Biochemist: The site on this (R)-hydratase from an Alphaproteobacteria bacterium is mostly strands and loops, with exposed backbone groups, threonines and charged side chains. How does a helical minibinder of 83 residues hold on to a surface that water already serves so well?

The target sequence is: MSDVKEACLEDLKVGQSFTTINVVSDADIVKFSEVTGDVNPIHLDEAYAKDSIFGERIAHGMISAGYISAIFGTNFPGPGSIYLSQSLKFKAPVKIEDTVETTVIITELNERRKRVTLSCECKVGDTVVLTGEAQLMVPRGQN

The starting binder is: SRLSPEEARERAQRIGRKQRRLEAQALTIASAIDAAAEQARQDGPGDPGTQYLLRQIGEAIKEREEQSRRLRQEVERFARALQ

Co-folded model of the target and the binder:
């Protein structure tokens, strides 16, 4: 495990952002289906997907939500953050081997309650594929 | 030709989708570079989050180069199959 920075409420400010990029591989889709049981053939069966309105296999929309979660737990704010809520709107499909750019931005801070609100967005190229909002509880730093 | 018209259409459509995916990847990489610059302004150039994003960008560029190489080979094979 690389050295990750523990979450610290005092380091956060409204407008602060964090971005990652991830390729959604075929292997990722298979693993997600195995872990979750979501074996919808639109994700797994090329022939089925070819006859669909999408014309090809698409990734589970929730994989992109997983990239949001990974940011919060690993990078920003980091370990120690508690995930309280997440809204999601799926705007466009993500195809196999698409690169998903995920950006979160702090929109509100309540220091007394240790609550942080973030806007969330996933894009593929110029296309927004997912939007959402998260609330976290973030611990105070240790002196 | 050695391919039926339907088979040729399907292969051309697949190649076209792969090319459009490479184009979308290039846009994502450019956007991510802009995001890395913004993170560096916010948090300093040595910030671990900025360095992480820069590593992801490097890996994405490398992957895109490999996918482009494979697609070129696929186009060459398609051209031969049409002769």
């Amino acid at each position: 495990m690389s050295d990750v920075k523990e979450a610290c409420l005092e380091d956060l400010k409204v407008g602060q952002s964090f971005t990652t990029i991830n390729v959604v591989s075929d292997a990722d889709i298979v693993k997600f289906s195995e872990v979750t049981g979501d074996v919808n053939p639109i994700h797994l069966d090329e022939a089925y997907a070819k006859d669909s309105i999408f014309g090809e296999r698409i990734a589970h929309g929730m994989i992109s939500a997983g990239y949001i979660s990974a940011i919060f737990g690993t990078n920003f704010p980091g370990p120690g953050s508690i995930y309280l809520s997440q809204s999601l709107k799926f705007k466009a499909p993500v195809k196999i081997e698409d690169t998903v750019e995920t950006t979160v931005i702090i929109t509100e801070l309540n220091e007394r309650r240790k609550r942080v609100t973030l806007s969330c967005e996933c894009k593929v190229g110029d296309t927004v594929v997912l939007t959402g909002e998260a609330q976290l509880m973030v611990p105070r730093g240790q002196n | 030709s050695r391919l039926s018209p339907e088979e040729a259409r399907e292969r051309a459509q697949r190649i076209g989708r792969k090319q459009r995916r490479l184009e979308a990847q290039a846009l994502t990489i450019a956007s991510a570079i802009d995001a890395a610059a913004e993170q560096a302004r916010q948090d300093g150039p040595g910030d671990p989050g900025t360095q992480y994003l820069l590593r992801q960008i490097g890996e994405a560029i490398k992957e895109r180069e490999e996918q482009s190489r494979r697609l070129r080979q696929e186009v060459e094979r398609f051209a031969r199959a049409l002769q």

Structural biologist: It has to replace that water with well-matched polar partners and cover what nonpolar surface there is, here using two helices. All the structures and binding effects we discuss are computed from models, not measured. Each mutant is compared with the parent, meaning the best design so far.

Biochemist: Does Q67R reduce the binder's affinity for the target?

Structural biologist: No, predicted affinity increases. On helix 2, Q67 only grazes the target's E97. Arginine is longer and positively charged, and it lies against E97, forms a salt bridge with it and hydrogen bonds to its backbone. It may also offset the binder's E63, which sits close to that same negative charge. This mutant becomes the parent.

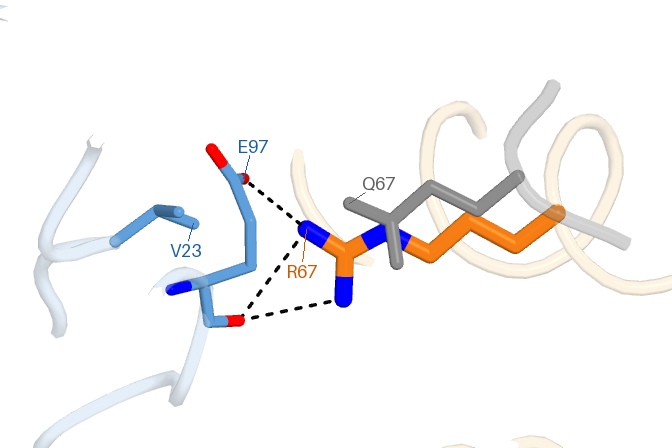
Q67R beside the target's V23 and E97, with the old side chain in gray, the new one in orange and target residues in blue. In every panel, a dashed line is a polar contact in that particular model; the text counts only contacts that most of the models share.

Biochemist: What is the binding consequence of T28S?

Structural biologist: Greatly reduced binding, by prediction. Both residues at this helix 1 position rest on the target's T99 and hydrogen bond to the backbone of G125. The binder's S31 loses a hydrogen bond to the target's K123, but the contacts hardly explain so large a drop. Threonine's methyl group may fill space that serine leaves empty. T28 stays.

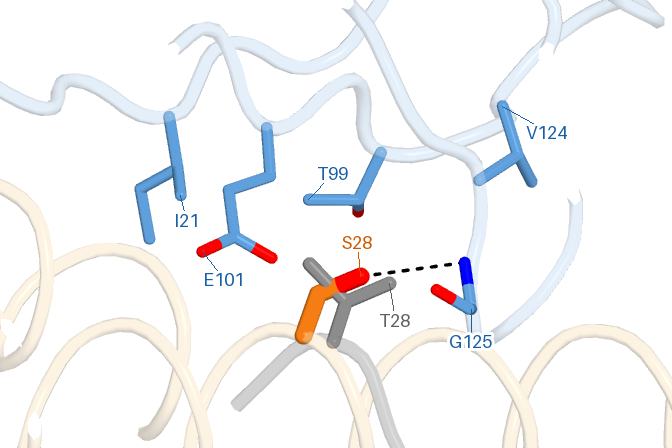
T28S with the target's I21, T99, E101 and G125.

Biochemist: Is R55Y+Q56M bad news for binding?

Structural biologist: Yes, predicted binding suffers badly, and the model cannot place the mutant reliably. In the parent's helix 2, R55 just brushes the target's M1 and S2, while Q56 lies on T20 and I21 and hydrogen bonds to the I21 backbone. Methionine cannot replace that amide, which may matter, but the tyrosine could also be responsible.

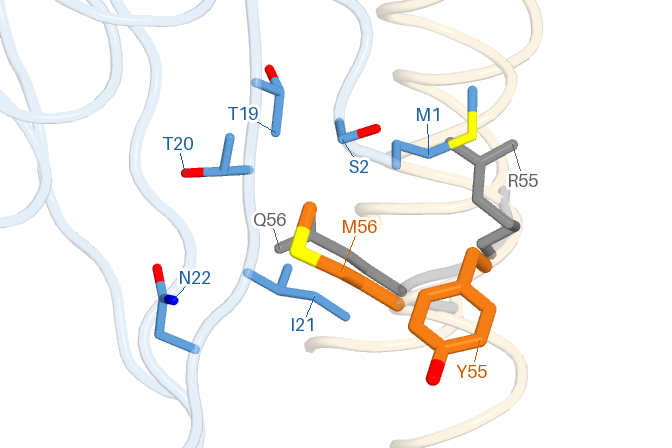
R55Y+Q56M near the target's M1, S2, T20 and I21.

Biochemist: Could L27I+D43N cost the binder some of its grip?

Structural biologist: No, the modelled grip tightens. Both mutations are on helix 1. L27 touches the target's G125, whereas I27 covers D126 too, so its branching may suit that loop better. Position 43 loses a negative charge but remains only marginally in contact with the target's Q16. Neither mutation can be credited alone, and both pass into the new parent.

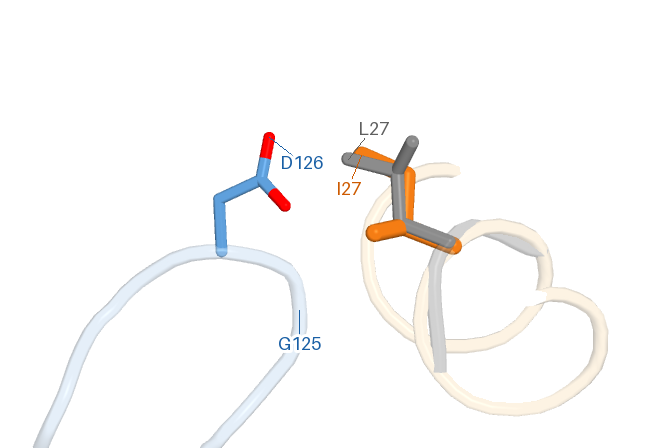
L27I against the target's G125 and D126.

Biochemist: Would you keep A32I or drop it?

Structural biologist: Drop it; predicted binding falls sharply, with no convincing bound arrangement. A32, on helix 1, sits against the target's I21, and its backbone hydrogen bonds to the target's E101. With the helix that close, there is probably no room for a bulky, branched side chain.

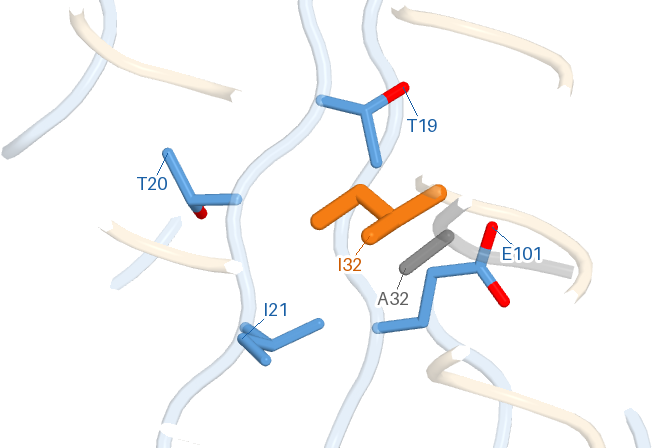
A32I among the target's T19, T20, I21 and E101.

Biochemist: What impact does R67F have on binding strength?

Structural biologist: The computed strength decreases. Phenylalanine can supply neither the salt bridge nor the backbone hydrogen bond to the target's E97, and it finds no lasting contact of its own. Farther off, the binder's E10 and Q25 lose their links to the target's K50 and T99. Size alone seems no substitute for arginine's chemistry, so R67 stays.

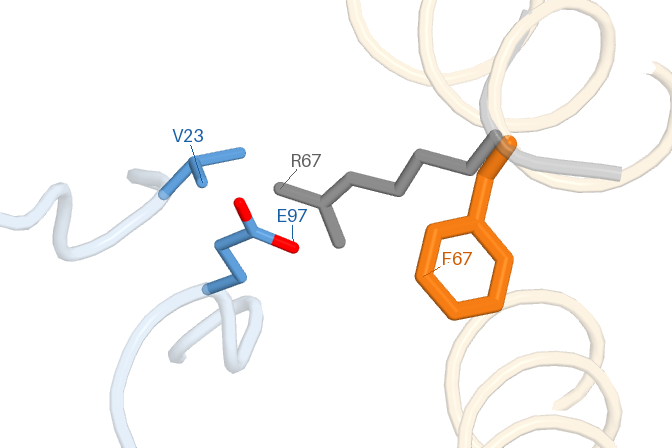
R67F near the target's V23 and E97.

Biochemist: Does Q56I lower the affinity?

Structural biologist: Yes, affinity is predicted to decrease. Isoleucine still lies on the target's T20 and I21, but the hydrogen bond to the I21 backbone is gone, and the binder's Y52 comes away from T20. Covering a backbone group without giving it a partner is usually costly, which may be the trouble here. The parent keeps Q56.

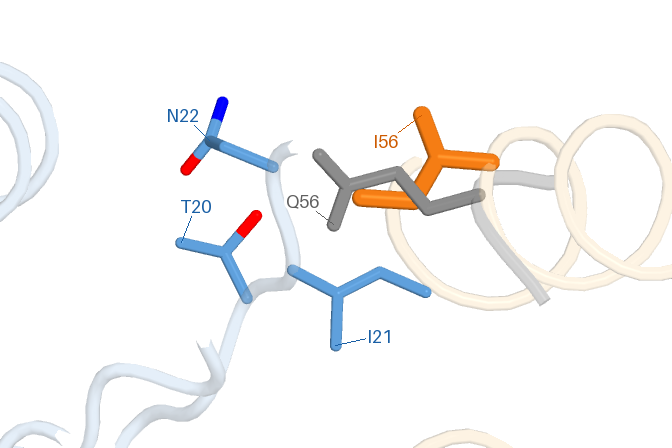
Q56I with the target's T20, I21 and N22.

Biochemist: How would you summarise R17Y+S31G?

Structural biologist: Reduced binding is expected. On helix 1, R17 trades its salt bridge with the target's E56 for a tyrosine that rests on E56 and hydrogen bonds to it and to K95. Glycine at 31 gives up serine's hydrogen bond to the target's E101 and tends to loosen a helix. The binder's E10 and R21 each lose a salt bridge too. Either mutation could be the cause, and neither is kept.

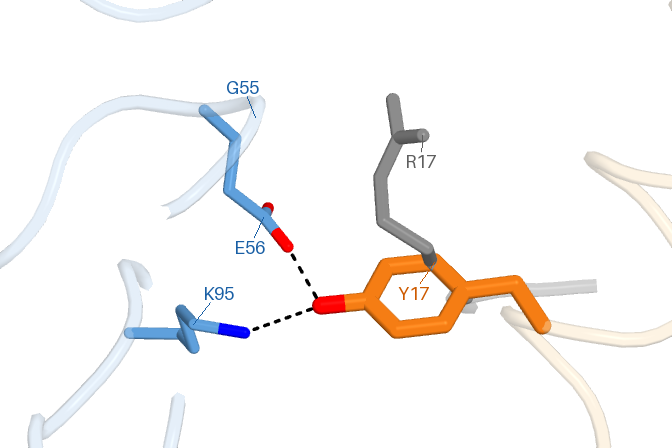
R17Y beside the target's G55, E56 and K95.

Biochemist: Is L53E bad news for the interaction?

Structural biologist: Yes, the prediction is much weaker binding, and no dependable docking emerges. L53 on helix 2 covers the target's T19 and T20. Glutamate would presumably have to shed water there with no positive partner to compensate, so the leucine remains.

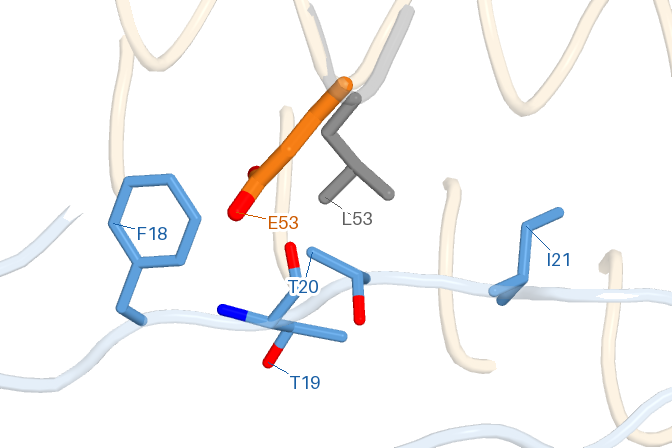
L53E, laid onto the parent's pose, with the target's F18, T19, T20 and I21.

Biochemist: Could R17E+Q42N loosen the binder's hold?

Structural biologist: Yes, the modelled hold loosens. Reversing the charge at 17 removes the salt bridge to the target's E56. Farther along helix 1, Q42 hydrogen bonds to both the side chain and the backbone of the target's S17, and asparagine, one carbon shorter, apparently cannot reach. The binder's R21 also leaves the target's E97 and D98 for the like-charged K95. The blame cannot be divided, and the parent stands.

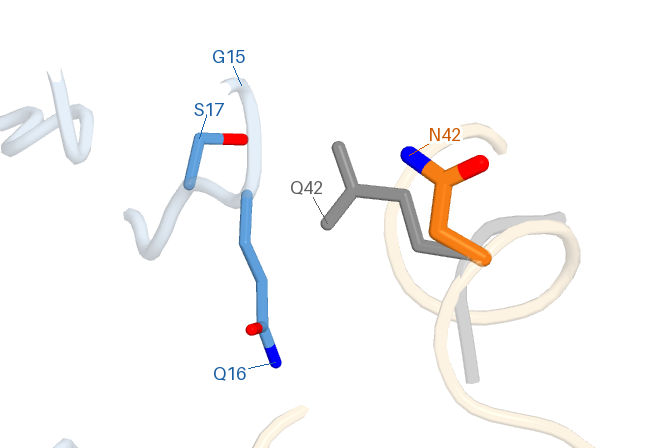
Q42N near the target's G15, Q16 and S17.

Biochemist: Keep or drop T28R+S31K?

Structural biologist: Drop it; binding is predicted to be far poorer, and the placement becomes uncertain. The parent's T28 fits against the target's T99 and G125, and S31 hydrogen bonds to E101. Positive charges might look attractive near the target's E101 and D126, but two long side chains probably crowd a spot where short ones already reach.

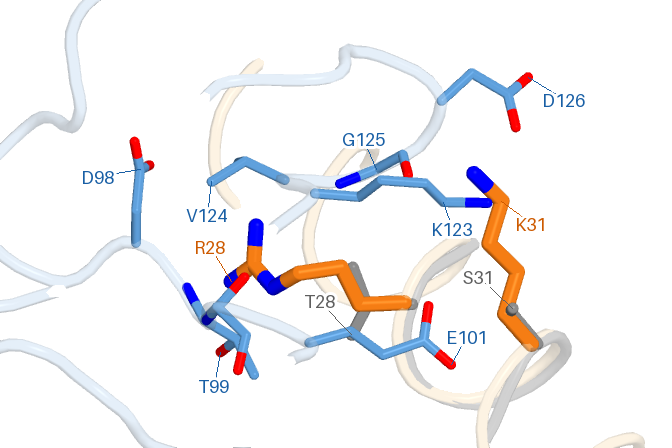
T28R+S31K, laid onto the parent's pose, with the target's T99, E101, K123, G125 and D126.

Biochemist: How does I27Y+L53A affect binding strength?

Structural biologist: It decreases greatly in the prediction. Tyrosine retains isoleucine's contacts with the target's G125 and D126, whereas alanine loses T20 and scarcely reaches T19. I suspect the missing leucine, since L53E also fares poorly, but the tyrosine's effect is not isolated. Both mutations are left behind.

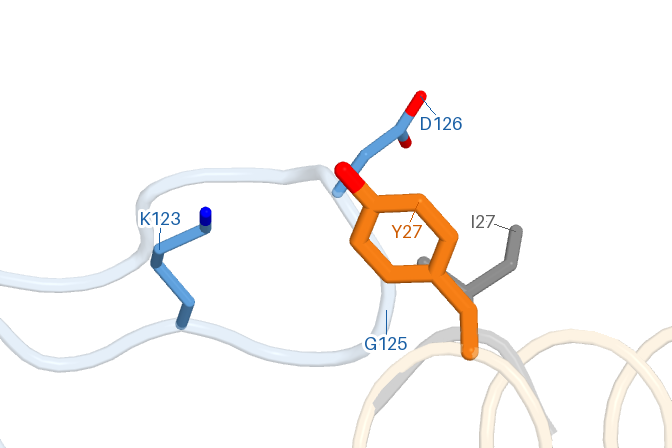
I27Y against the target's K123, G125 and D126.

Biochemist: Does the reversion R67Q reduce affinity?

Structural biologist: Yes, computed affinity decreases. Glutamine keeps none of arginine's contacts with the target's E97, and the binder's R21 loses its links to the target's E56, I96 and D98. Arginine therefore appears to matter with I27 and N43 present as well, and it stays.

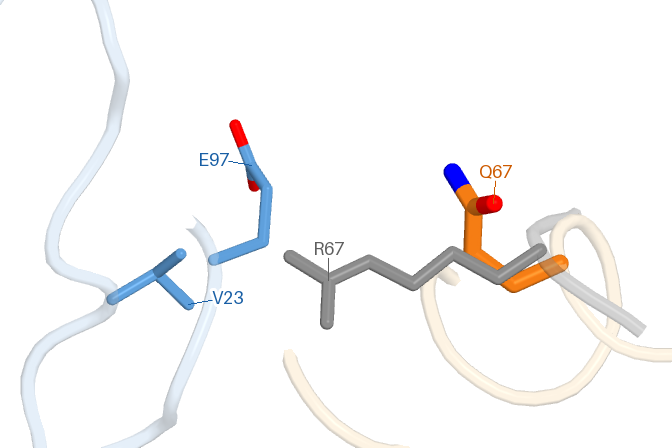
R67Q beside the target's V23 and E97.

Biochemist: What does A35L mean for binding?

Structural biologist: Sharply reduced binding is predicted. Alanine and leucine both touch the target's T19, so the extra bulk gains no new partner. Well along helix 1, the binder's R21 loses contact with the target's I96 and E97. One reading is that leucine wedges the helix out of position, though the local contacts do not show this. A35 is retained.

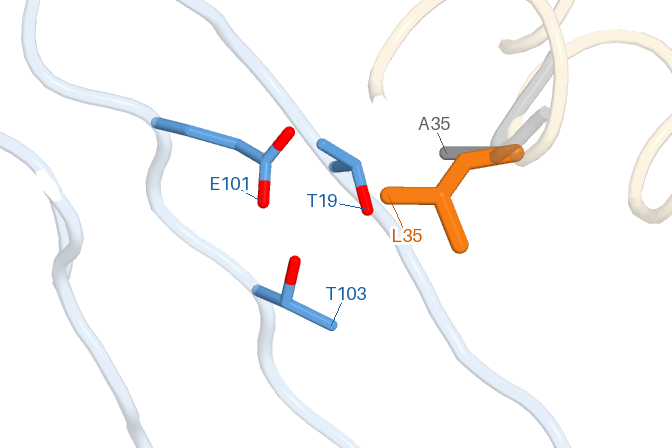
A35L with the target's T19, E101 and T103.

Biochemist: Does Q56I+R67I spell trouble for binding?

Structural biologist: Yes, predicted binding suffers severely, and the model settles on no trustworthy complex. Isoleucines cannot reproduce Q56's hydrogen bond to the target's I21 or R67's polar bonds to E97. Q56I alone does less damage, so removing both polar anchors from helix 2 plausibly compounds the loss. The parent is unchanged.

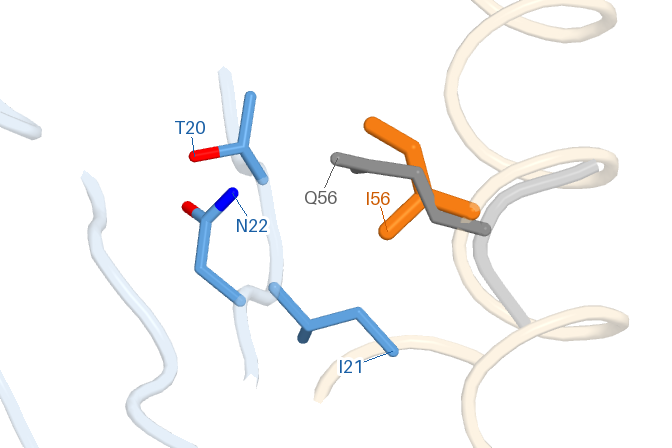
Q56I, laid onto the parent's pose, with the target's T20, I21 and N22.

Biochemist: Could G49Y+R67W cost some grip?

Structural biologist: Yes, the expected grip is far weaker, again without a reliable placement. G49 on helix 2 only skims the target's F18, and a tyrosine ring may not fit there. Tryptophan at 67 cannot form the salt bridge with the target's E97. Other replacements of R67 already hurt, so this says little about position 49 alone. Neither mutation is kept.

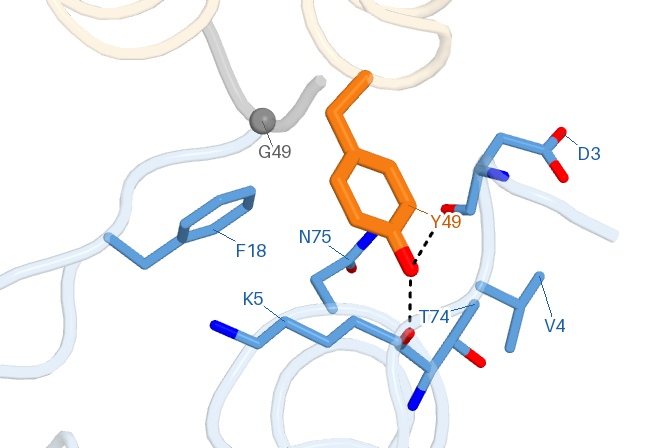
G49Y near the target's V4, F18, T74 and N75.

Biochemist: Would you keep Q39M or drop it?

Structural biologist: Keep it; predicted binding improves. Q39 on helix 1 hydrogen bonds to the backbone of the target's T19. Methionine gives that up but lies across F18 and T19, and the binder's L53 now reaches the target's I21 too. A flexible nonpolar chain beside an aromatic ring seems to outweigh the lost bond. This mutant becomes the parent.

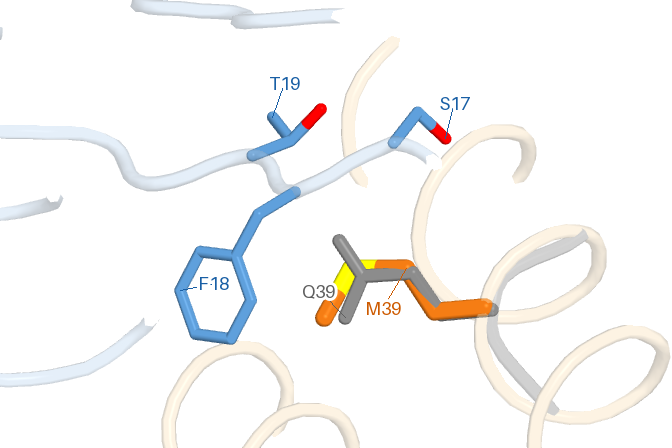
Q39M with the target's S17, F18 and T19.

Biochemist: Which design is best overall?

Structural biologist: That one, carrying L27I+Q39M+D43N+Q67R. It is predicted to bind far better than the starting design, and its interface is modelled with confidence.

Its sequence is: SRLSPEEARERAQRIGRKQRRLEAQAITIASAIDAAAEMARQNGPGDPGTQYLLRQIGEAIKEREERSRRLRQEVERFARALQ

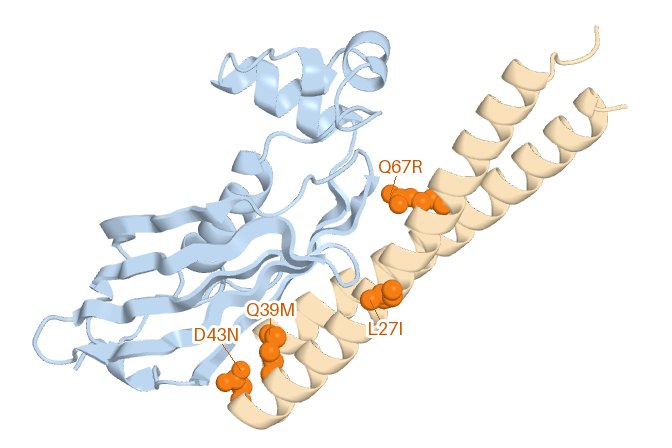
The final complex, with the target in pale blue, the binder in pale orange and side chains that differ from the start as orange spheres.

Biochemist: So what does this target want from a binder?

Structural biologist: The predictions favor nonpolar cover along the target's F18 to I21 strand, from the binder's M39 and L53, with small alanines at 32 and 35 where the helix comes close. They favor threonine at binder position 28, against the target's T99 and G125. I27 and S31 fit alongside, although the evidence for them comes from paired mutations.

Around that packing, the predictions favor specific polar partners: the binder's Q56 for the target's I21 backbone, and above all R67 for E97. The binder's Q42 bonds to the target's S17, while E10 and R21 supply further salt bridges, though none of these three is changed alone. Avoid added bulk at 32 and 35, a negative charge at 53, trimming T28 to serine, and nonpolar replacements at 56 or 67.